# Designing a helical minibinder for the small subunit of exodeoxyribonuclease VII

A helical surface that mixes hydrocarbon with charge poses a problem of balance: a partner must cover nonpolar side chains without stranding the polar groups beside them. The small subunit of exodeoxyribonuclease VII from a Clostridiaceae bacterium presents such a surface, approached here by a 78-residue minibinder. Every structure and binding outcome below is computed rather than measured.

Target sequence: MKKEKSKLEELIIDKEPESFQKALDEIAKIVDELESTQNDLERSVKLFKRGSFLNKWAEAYLNEMEEEIKKITDSEV

Starting binder: MREREREEIEAAIELIRRLKRILRTMQRLFDELLAIIDDDDDNDDDVEIILRRLIRILRVPFSLLMDAVSSGPMRELI

The predicted pose of the binder on its target:
């Protein structure tokens, strides 16, 4: 059905994930793949770069969510 | 605002801050791994051992992150 990402191999490092949960799911796959493919340095670099991007995106998402929740607290009087 | 809703909101904020701390820890590990590879001394045996160790260390904060996200209230925030 769907091809494995490692087989397609074009990791698009700075593609934004569709949701916070999907970002975490992809990080999970990256960590699993890194544990099993450490002998391929070029691929490991791409996985680290993608993981780093997803991690930054996820933190930015949480920053926005925290600010939205604070607005609710501030505006509910 | 009802006391119960306030407590739930404060708990959500605290959970978000905990997740952010975990993500920052993971970010430092990703950055260290990239720096080791970019340094490129080509001592393959030592580099592979160090990378393997750091990747296993990365698993720890990631497991904490997934645990925290799987806690019921966080599903509703996401």
């Amino acid at each position: 059905m769907k091809k494995e990402k490692s087989k397609l191999e074009e990791l698009i490092i700075d593609k934004e994930p569709e949701s916070f949960q999907k970002a975490l799911d992809e990080i999970a796959k990256i960590v699993d793949e890194l544990e099993s493919t450490q002998n391929d340095l070029e691929r490991s670099v791409k996985l680290f770069k993608r993981g780093s991007f997803l991690n930054k995106w996820a933190e930015a998402y949480l920053n926005e969510m925290e600010e939205e929740i604070k607005k609710i607290t501030d505006s509910e009087v | 605002m009802r006391e119960r809703e306030r407590e739930e909101i404060e708990a959500a904020i605290e959970l978000i801050r905990r997740l952010k701390r975990i993500l920052r820890t993971m970010q430092r590990l990703f950055d260290e791994l990239l720096a080791i590879i970019d340094d490129d001394d080509d001592n393959d045996d030592d580099v592979e051992i160090i990378l393997r160790r750091l990747i296993r260390i990365l698993r720890v904060p990631f497991s904490l992150l997934m645990d925290a996200v799987s806690s019921g209230p966080m599903r509703e925030l996401i």

The binder's first helix runs along the target from Leu41 to Lys70, its second follows target Leu24 to Gln38, and its tail reaches target Met65 and Phe20. Each trial edits the current lead, initially this starting design, and is compared with it.

## I55H and M66L

I55H with M66L is predicted to weaken binding. In the second helix, binder Ile55 rests against target Leu34, Glu35 and Phe48, whereas the more polar histidine keeps only Glu35. Binder Leu66 loses methionine's contact with target Leu24. Reduced nonpolar coverage at either site could be responsible.

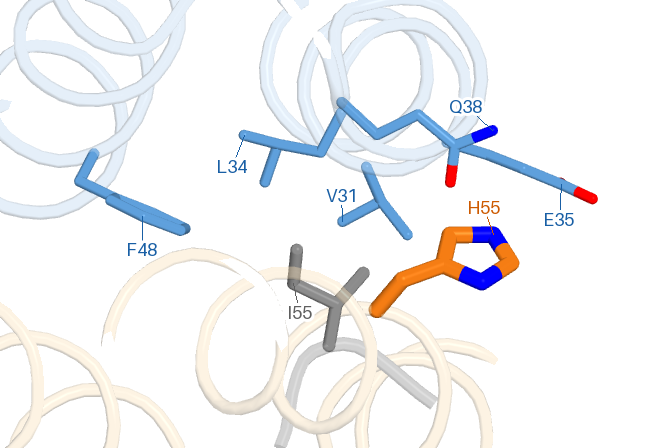
I55H near target Leu34, Glu35 and Phe48, with the old side chain gray, the new one orange and target residues blue. Only one of the repeated predictions is pictured each time, with dashes for its possible hydrogen bonds; the text follows the consensus of the predictions, so the two can differ.

## S63E and L77V

Predicted binding is essentially unchanged by S63E and L77V. Binder position 63 makes no lasting target contact in either form, and valine at 77, in the third helix, still meets target Met65.

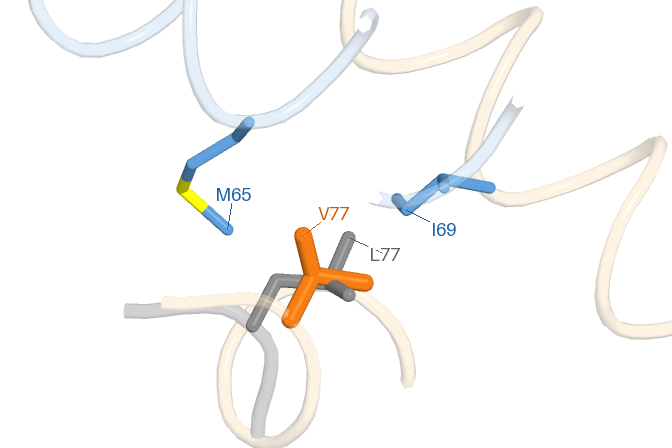
L77V beside target Met65 and Ile69.

## K20H and M26Q

With K20H and M26Q, the design is predicted to bind far worse. Histidine keeps binder Lys20's hydrogen bond to target Asn63 but loses its salt bridge to Glu66. Binder Gln26 hydrogen-bonds to target Asn55, which methionine only grazes, and binder Leu58 leaves target Val31. The cost cannot be assigned to either first-helix edit alone.

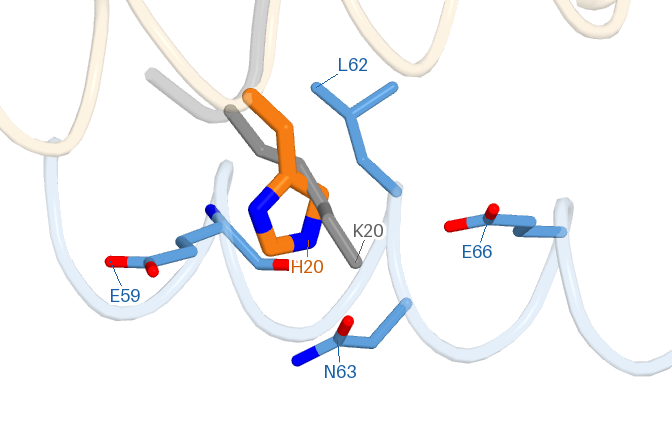
K20H among target Glu59, Leu62, Asn63 and Glu66.

## L23I and F30Q

L23I and F30Q leave predicted binding about level. Isoleucine preserves binder Leu23's contacts with target Asn55, Ala58 and Glu59. Binder Phe30 covers target Gly51, Ser52 and Asn55, while glutamine lies against Phe48 and Ser52 and hydrogen-bonds to Asn55. Binder Gln27 switches its hydrogen bonding to target Glu59, suggesting an adaptable polar network.

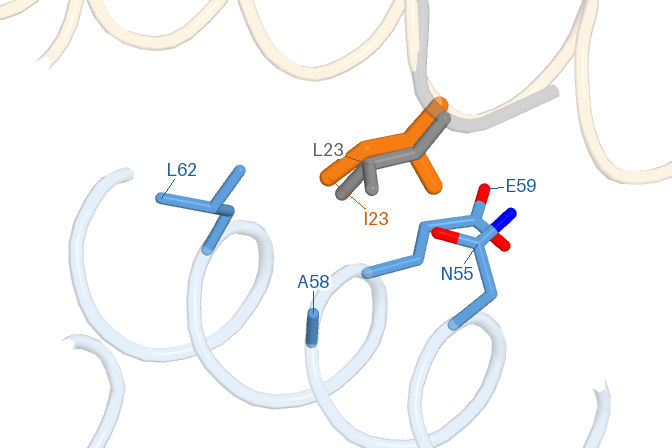
L23I beside target Asn55, Ala58 and Glu59.

## I16M and L23H

Predicted binding is much weaker with I16M and L23H. At binder position 16, methionine trades target Leu62 for Ile69. Binder His23 adds a hydrogen bond to target Asn55 but loses contact with Glu59. Burying a polar ring beside target Ala58 may cost more than that bond returns, though I16M could also contribute.

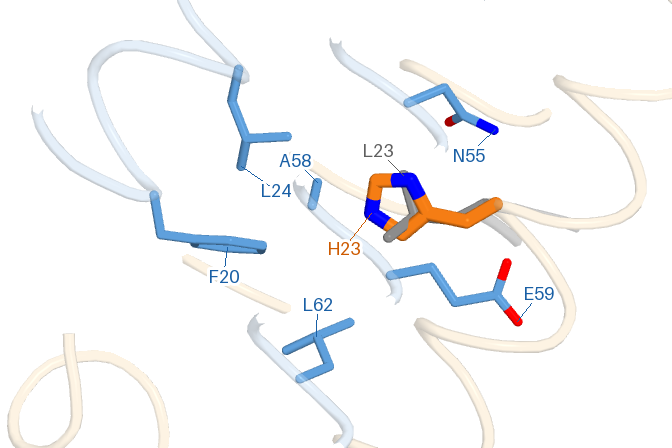
L23H with target Asn55, Ala58, Glu59 and Leu62.

## I9Q and I37F

The pair I9Q and I37F makes little difference to predicted binding. Early in the first helix, binder Gln9 settles against target Ile69, which isoleucine only brushes. At the far end, binder Phe37 retains target Val45 and Phe48 but loses Leu41, so the larger ring finds no new partner.

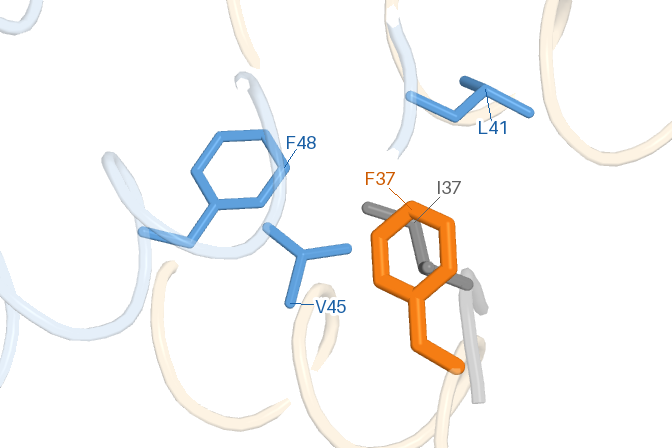
I37F near target Leu41, Val45 and Phe48.

## L33E and L77Q

Together, L33E and L77Q are predicted to weaken binding greatly. Binder Leu33 lies against target Phe48 and binder Leu77 against target Met65, and neither replacement holds its contact. Charged or polar groups probably favor water over these nonpolar partners.

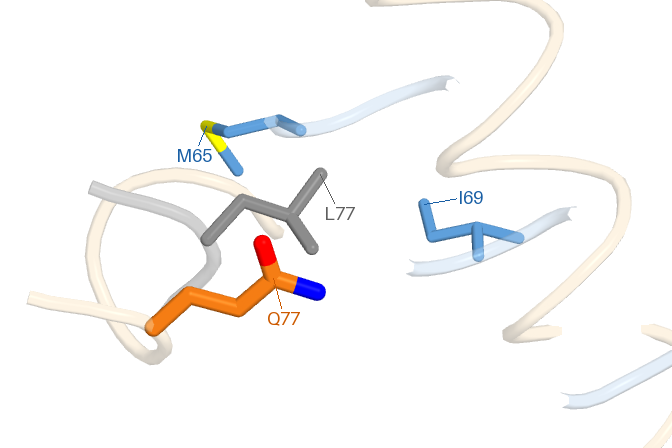
L77Q with target Met65 and Ile69.

## Q27D and L58W

The design carrying Q27D and L58W is predicted to bind worse. Aspartate gains a salt bridge to target Lys56 but gives up binder Gln27's hydrogen bonds to target Ser52 and Asn55. In the second helix, binder Trp58 reaches target Ile27 as well as Val31. The shorter polar side chain or the bulky ring may fit poorly.

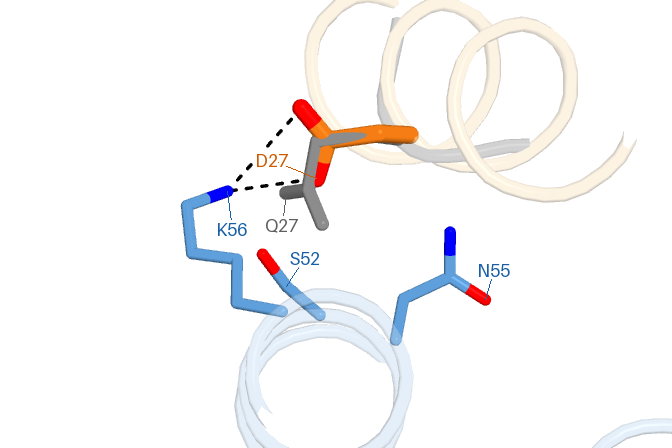
Q27D beside target Ser52, Asn55 and Lys56.

## F30L and V69N

F30L and V69N give weaker predicted binding. Binder Leu30 only skims the patch around target Gly51 that phenylalanine covers. Binder Asn69 hydrogen-bonds to target Gln21, but sets an amide against Leu24 where valine offers hydrocarbon. Either change plausibly worsens the fit.

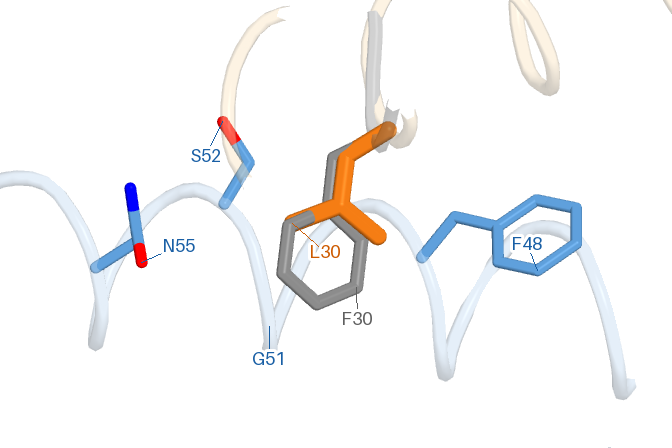
F30L near target Phe48, Gly51, Ser52 and Asn55.

## E48T and F62V

Predicted binding holds steady with E48T and F62V. Binder Glu48 has only marginal contacts to lose. Valine at binder position 62 keeps target Ala28 but releases Ile27, which binder Met26 now touches, perhaps in compensation.

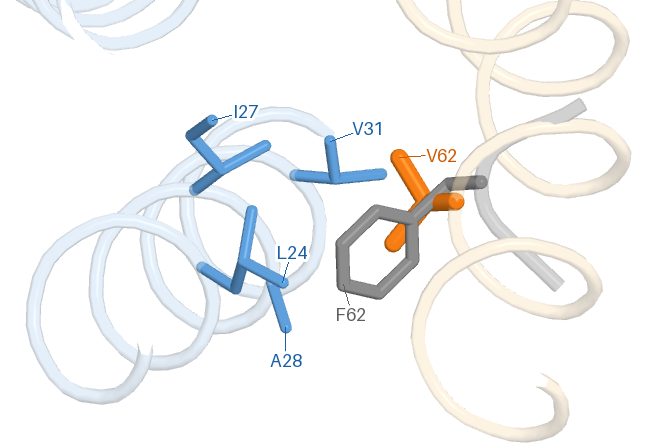
F62V with target Ile27, Ala28 and Val31.

## L34I and I37G

L34I with I37G is predicted to strengthen binding. Binder Ile34 keeps leucine's contacts with target Phe48 and Lys49, while Gly37 largely withdraws from target Leu41, Val45 and Phe48. Neighboring binder Asp38 gains a salt bridge to target Lys49. Glycine may let the helix end adjust to form it, although neither edit is tested alone. Both are carried into the current lead.

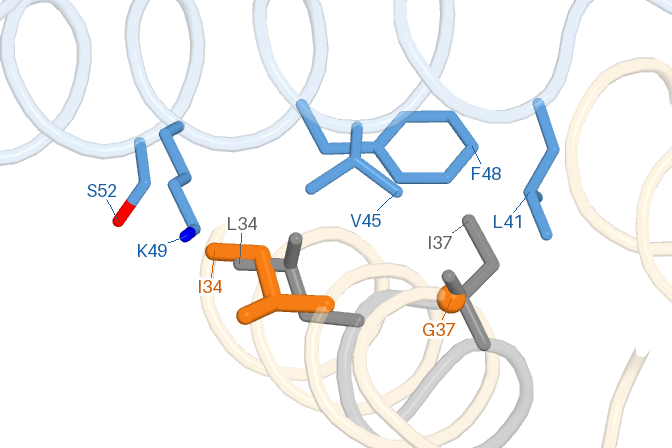
L34I and I37G near target Leu41, Val45, Phe48 and Lys49.

## L58M and L65A

With L58M and L65A, predicted binding is far weaker. Binder Met58 still touches target Val31, but alanine loses binder Leu65's contact with target Leu24. Uncovering that leucine is a plausible cause, though methionine's flexibility may add a cost.

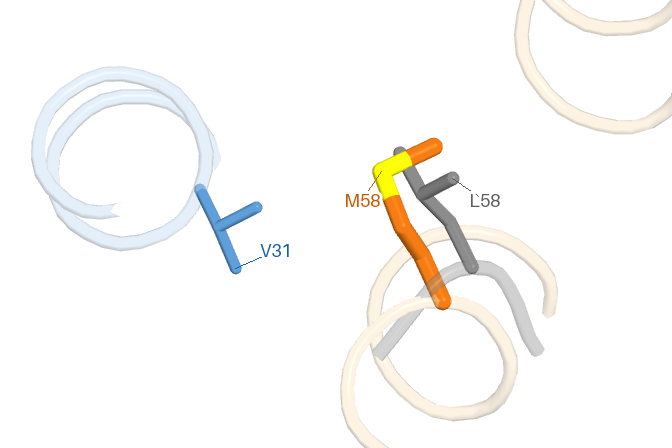
L58M beside target Val31.

## F62A and L77V

The F62A and L77V variant is predicted to bind about as well as the current lead. Alanine gives up the ring's contacts with target Ile27 and Ala28, while binder Met66 picks up Ala28. Binder Val77 meets target Met65, which leucine now only grazes. An aromatic ring at binder position 62 appears dispensable.

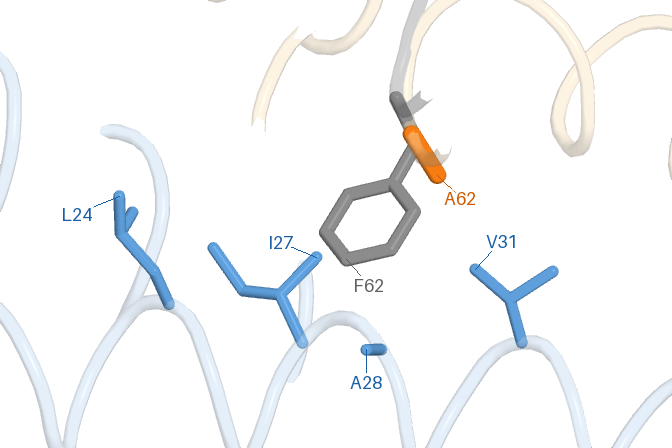
F62A among target Leu24, Ile27, Ala28 and Val31.

## M1A and L33Q

M1A and L33Q are predicted to weaken binding sharply. The binder's terminal Met1 has only a glancing contact with target Ile72 to lose. Binder Gln33 stays against target Phe48, but the salt bridge from binder Asp38 to target Lys49 disappears. Alongside the L33E trial, this suggests that the target's ring needs a nonpolar neighbor here.

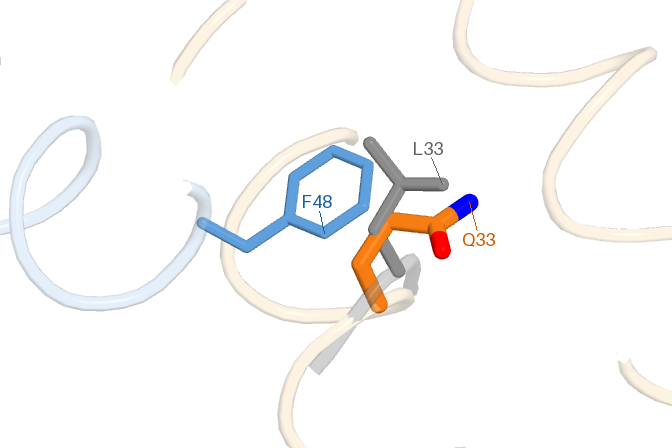
L33Q beside target Phe48.

## D42N and L77F

D42N and L77F bring no appreciable change in predicted binding. Binder position 42, in a loop, has no stable target contact either way. Binder Phe77 reaches target Met65, as valine does, with no evident benefit from the extra bulk.

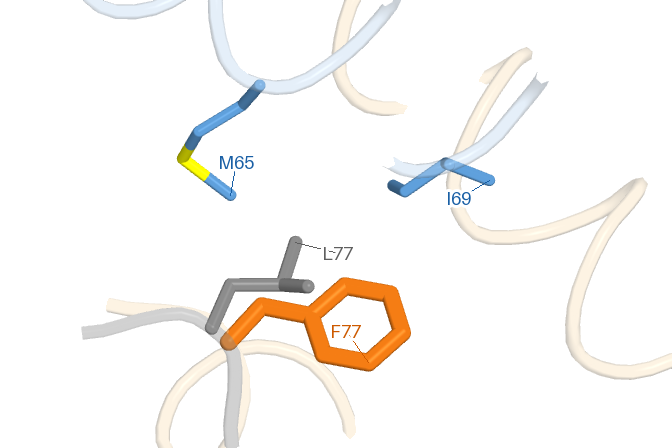
L77F near target Met65 and Ile69.

## K20M and V69Y

Predicted binding stays much the same with K20M and V69Y. Binder Met20 lies along target Glu59, Leu62 and Asn63 without lysine's hydrogen bond or salt bridge. Binder Tyr69 keeps target Leu24 and adds Phe20. Either lysine's polar links are dispensable or the added packing offsets their loss.

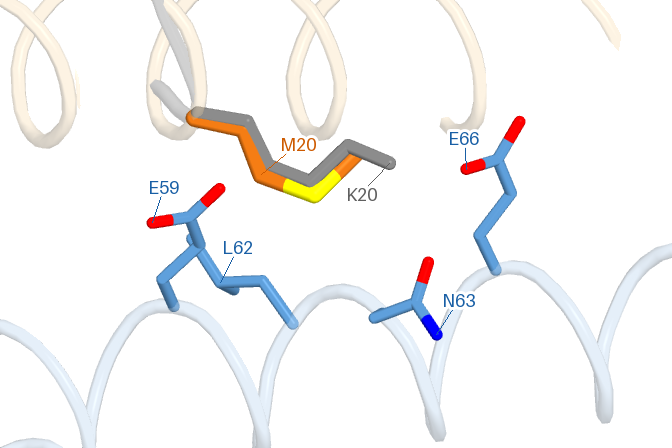
K20M with target Glu59, Leu62, Asn63 and Glu66.

## L58F and V69N

L58F and V69N yield a design predicted to bind much worse. Binder position 58 shifts from target Val31 to Ile27 and Ala28, and binder Asn69 loses valine's hold on target Leu24. Binder Ile55 also parts from target Phe48, suggesting that the second helix sits differently.

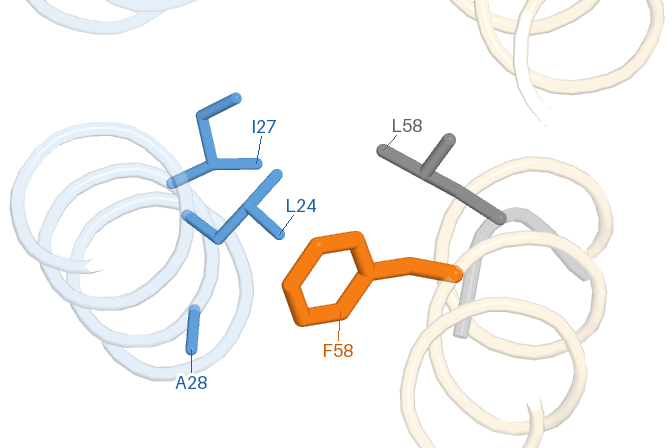
L58F near target Leu24, Ile27 and Ala28, with the old binder superimposed on the new pose.

## I9L and F62L

Predicted binding is stronger with I9L and F62L. In the current lead, binder Ile9 touches target Thr73, whereas leucine also reaches Ile69 and Ile72. Binder Leu62 keeps target Ala28 and exchanges Ile27 for Val31, and binder Arg6 gains a hydrogen bond to the backbone of target Thr73. A closer aliphatic fit at either site may explain the gain. Both edits are kept.

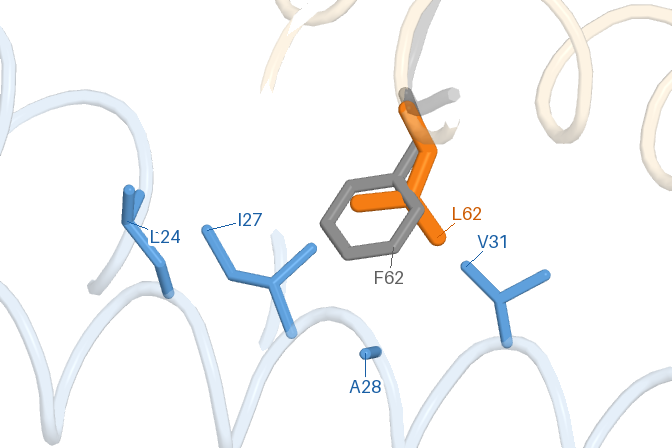
F62L beside target Ile27, Ala28 and Val31.

## The design with I9L, L34I, I37G and F62L

The best design overall carries these four edits. It is predicted to bind far better than the starting binder, and its interface is modelled with confidence.

Final binder: MREREREELEAAIELIRRLKRILRTMQRLFDELIAIGDDDDDNDDDVEIILRRLIRILRVPLSLLMDAVSSGPMRELI

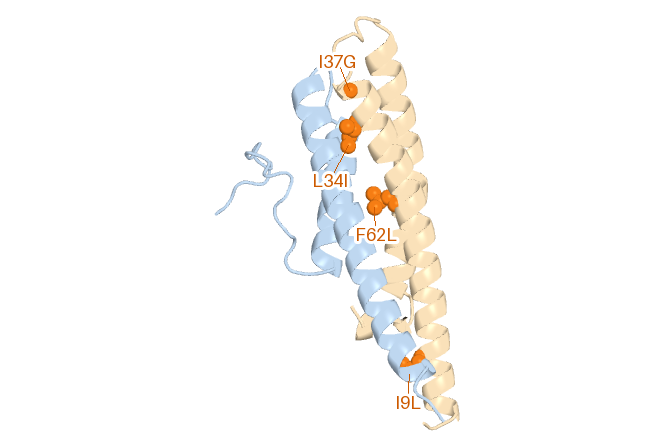
The whole final complex, with the target pale blue, the binder pale orange and side chains that differ from the start as orange spheres.

## What the target asks of a binder

The predictions favor nonpolar coverage along both main binder helices, though paired edits make each positional preference an inference. Binder Leu33, Ile34, Leu51 and Ile55 gather around target Phe48. Binder Leu58 meets target Val31, and binder Leu65, Met66 and Val69 cover target Leu24. Leucine suits binder positions 9 and 62, and leucine or isoleucine suits 23. Positions 62 and 77 accept nonpolar side chains of varied size, and glycine serves at 37 alongside Ile34.

Polar partners complete the modelled interface: binder Gln27 with target Ser52 and Asn55, binder Asp38 with target Lys49, and binder Arg17, Lys20, Arg24 and Arg59 with the target's acidic side chains.

The predictions argue against polar replacements at binder positions 33 and 55, histidine at 20 or 23, asparagine at 69, trimming Leu65, and exchanging Leu58 for methionine or an aromatic residue. They favor preserving the nonpolar fit over adding a hydrogen bond at its expense.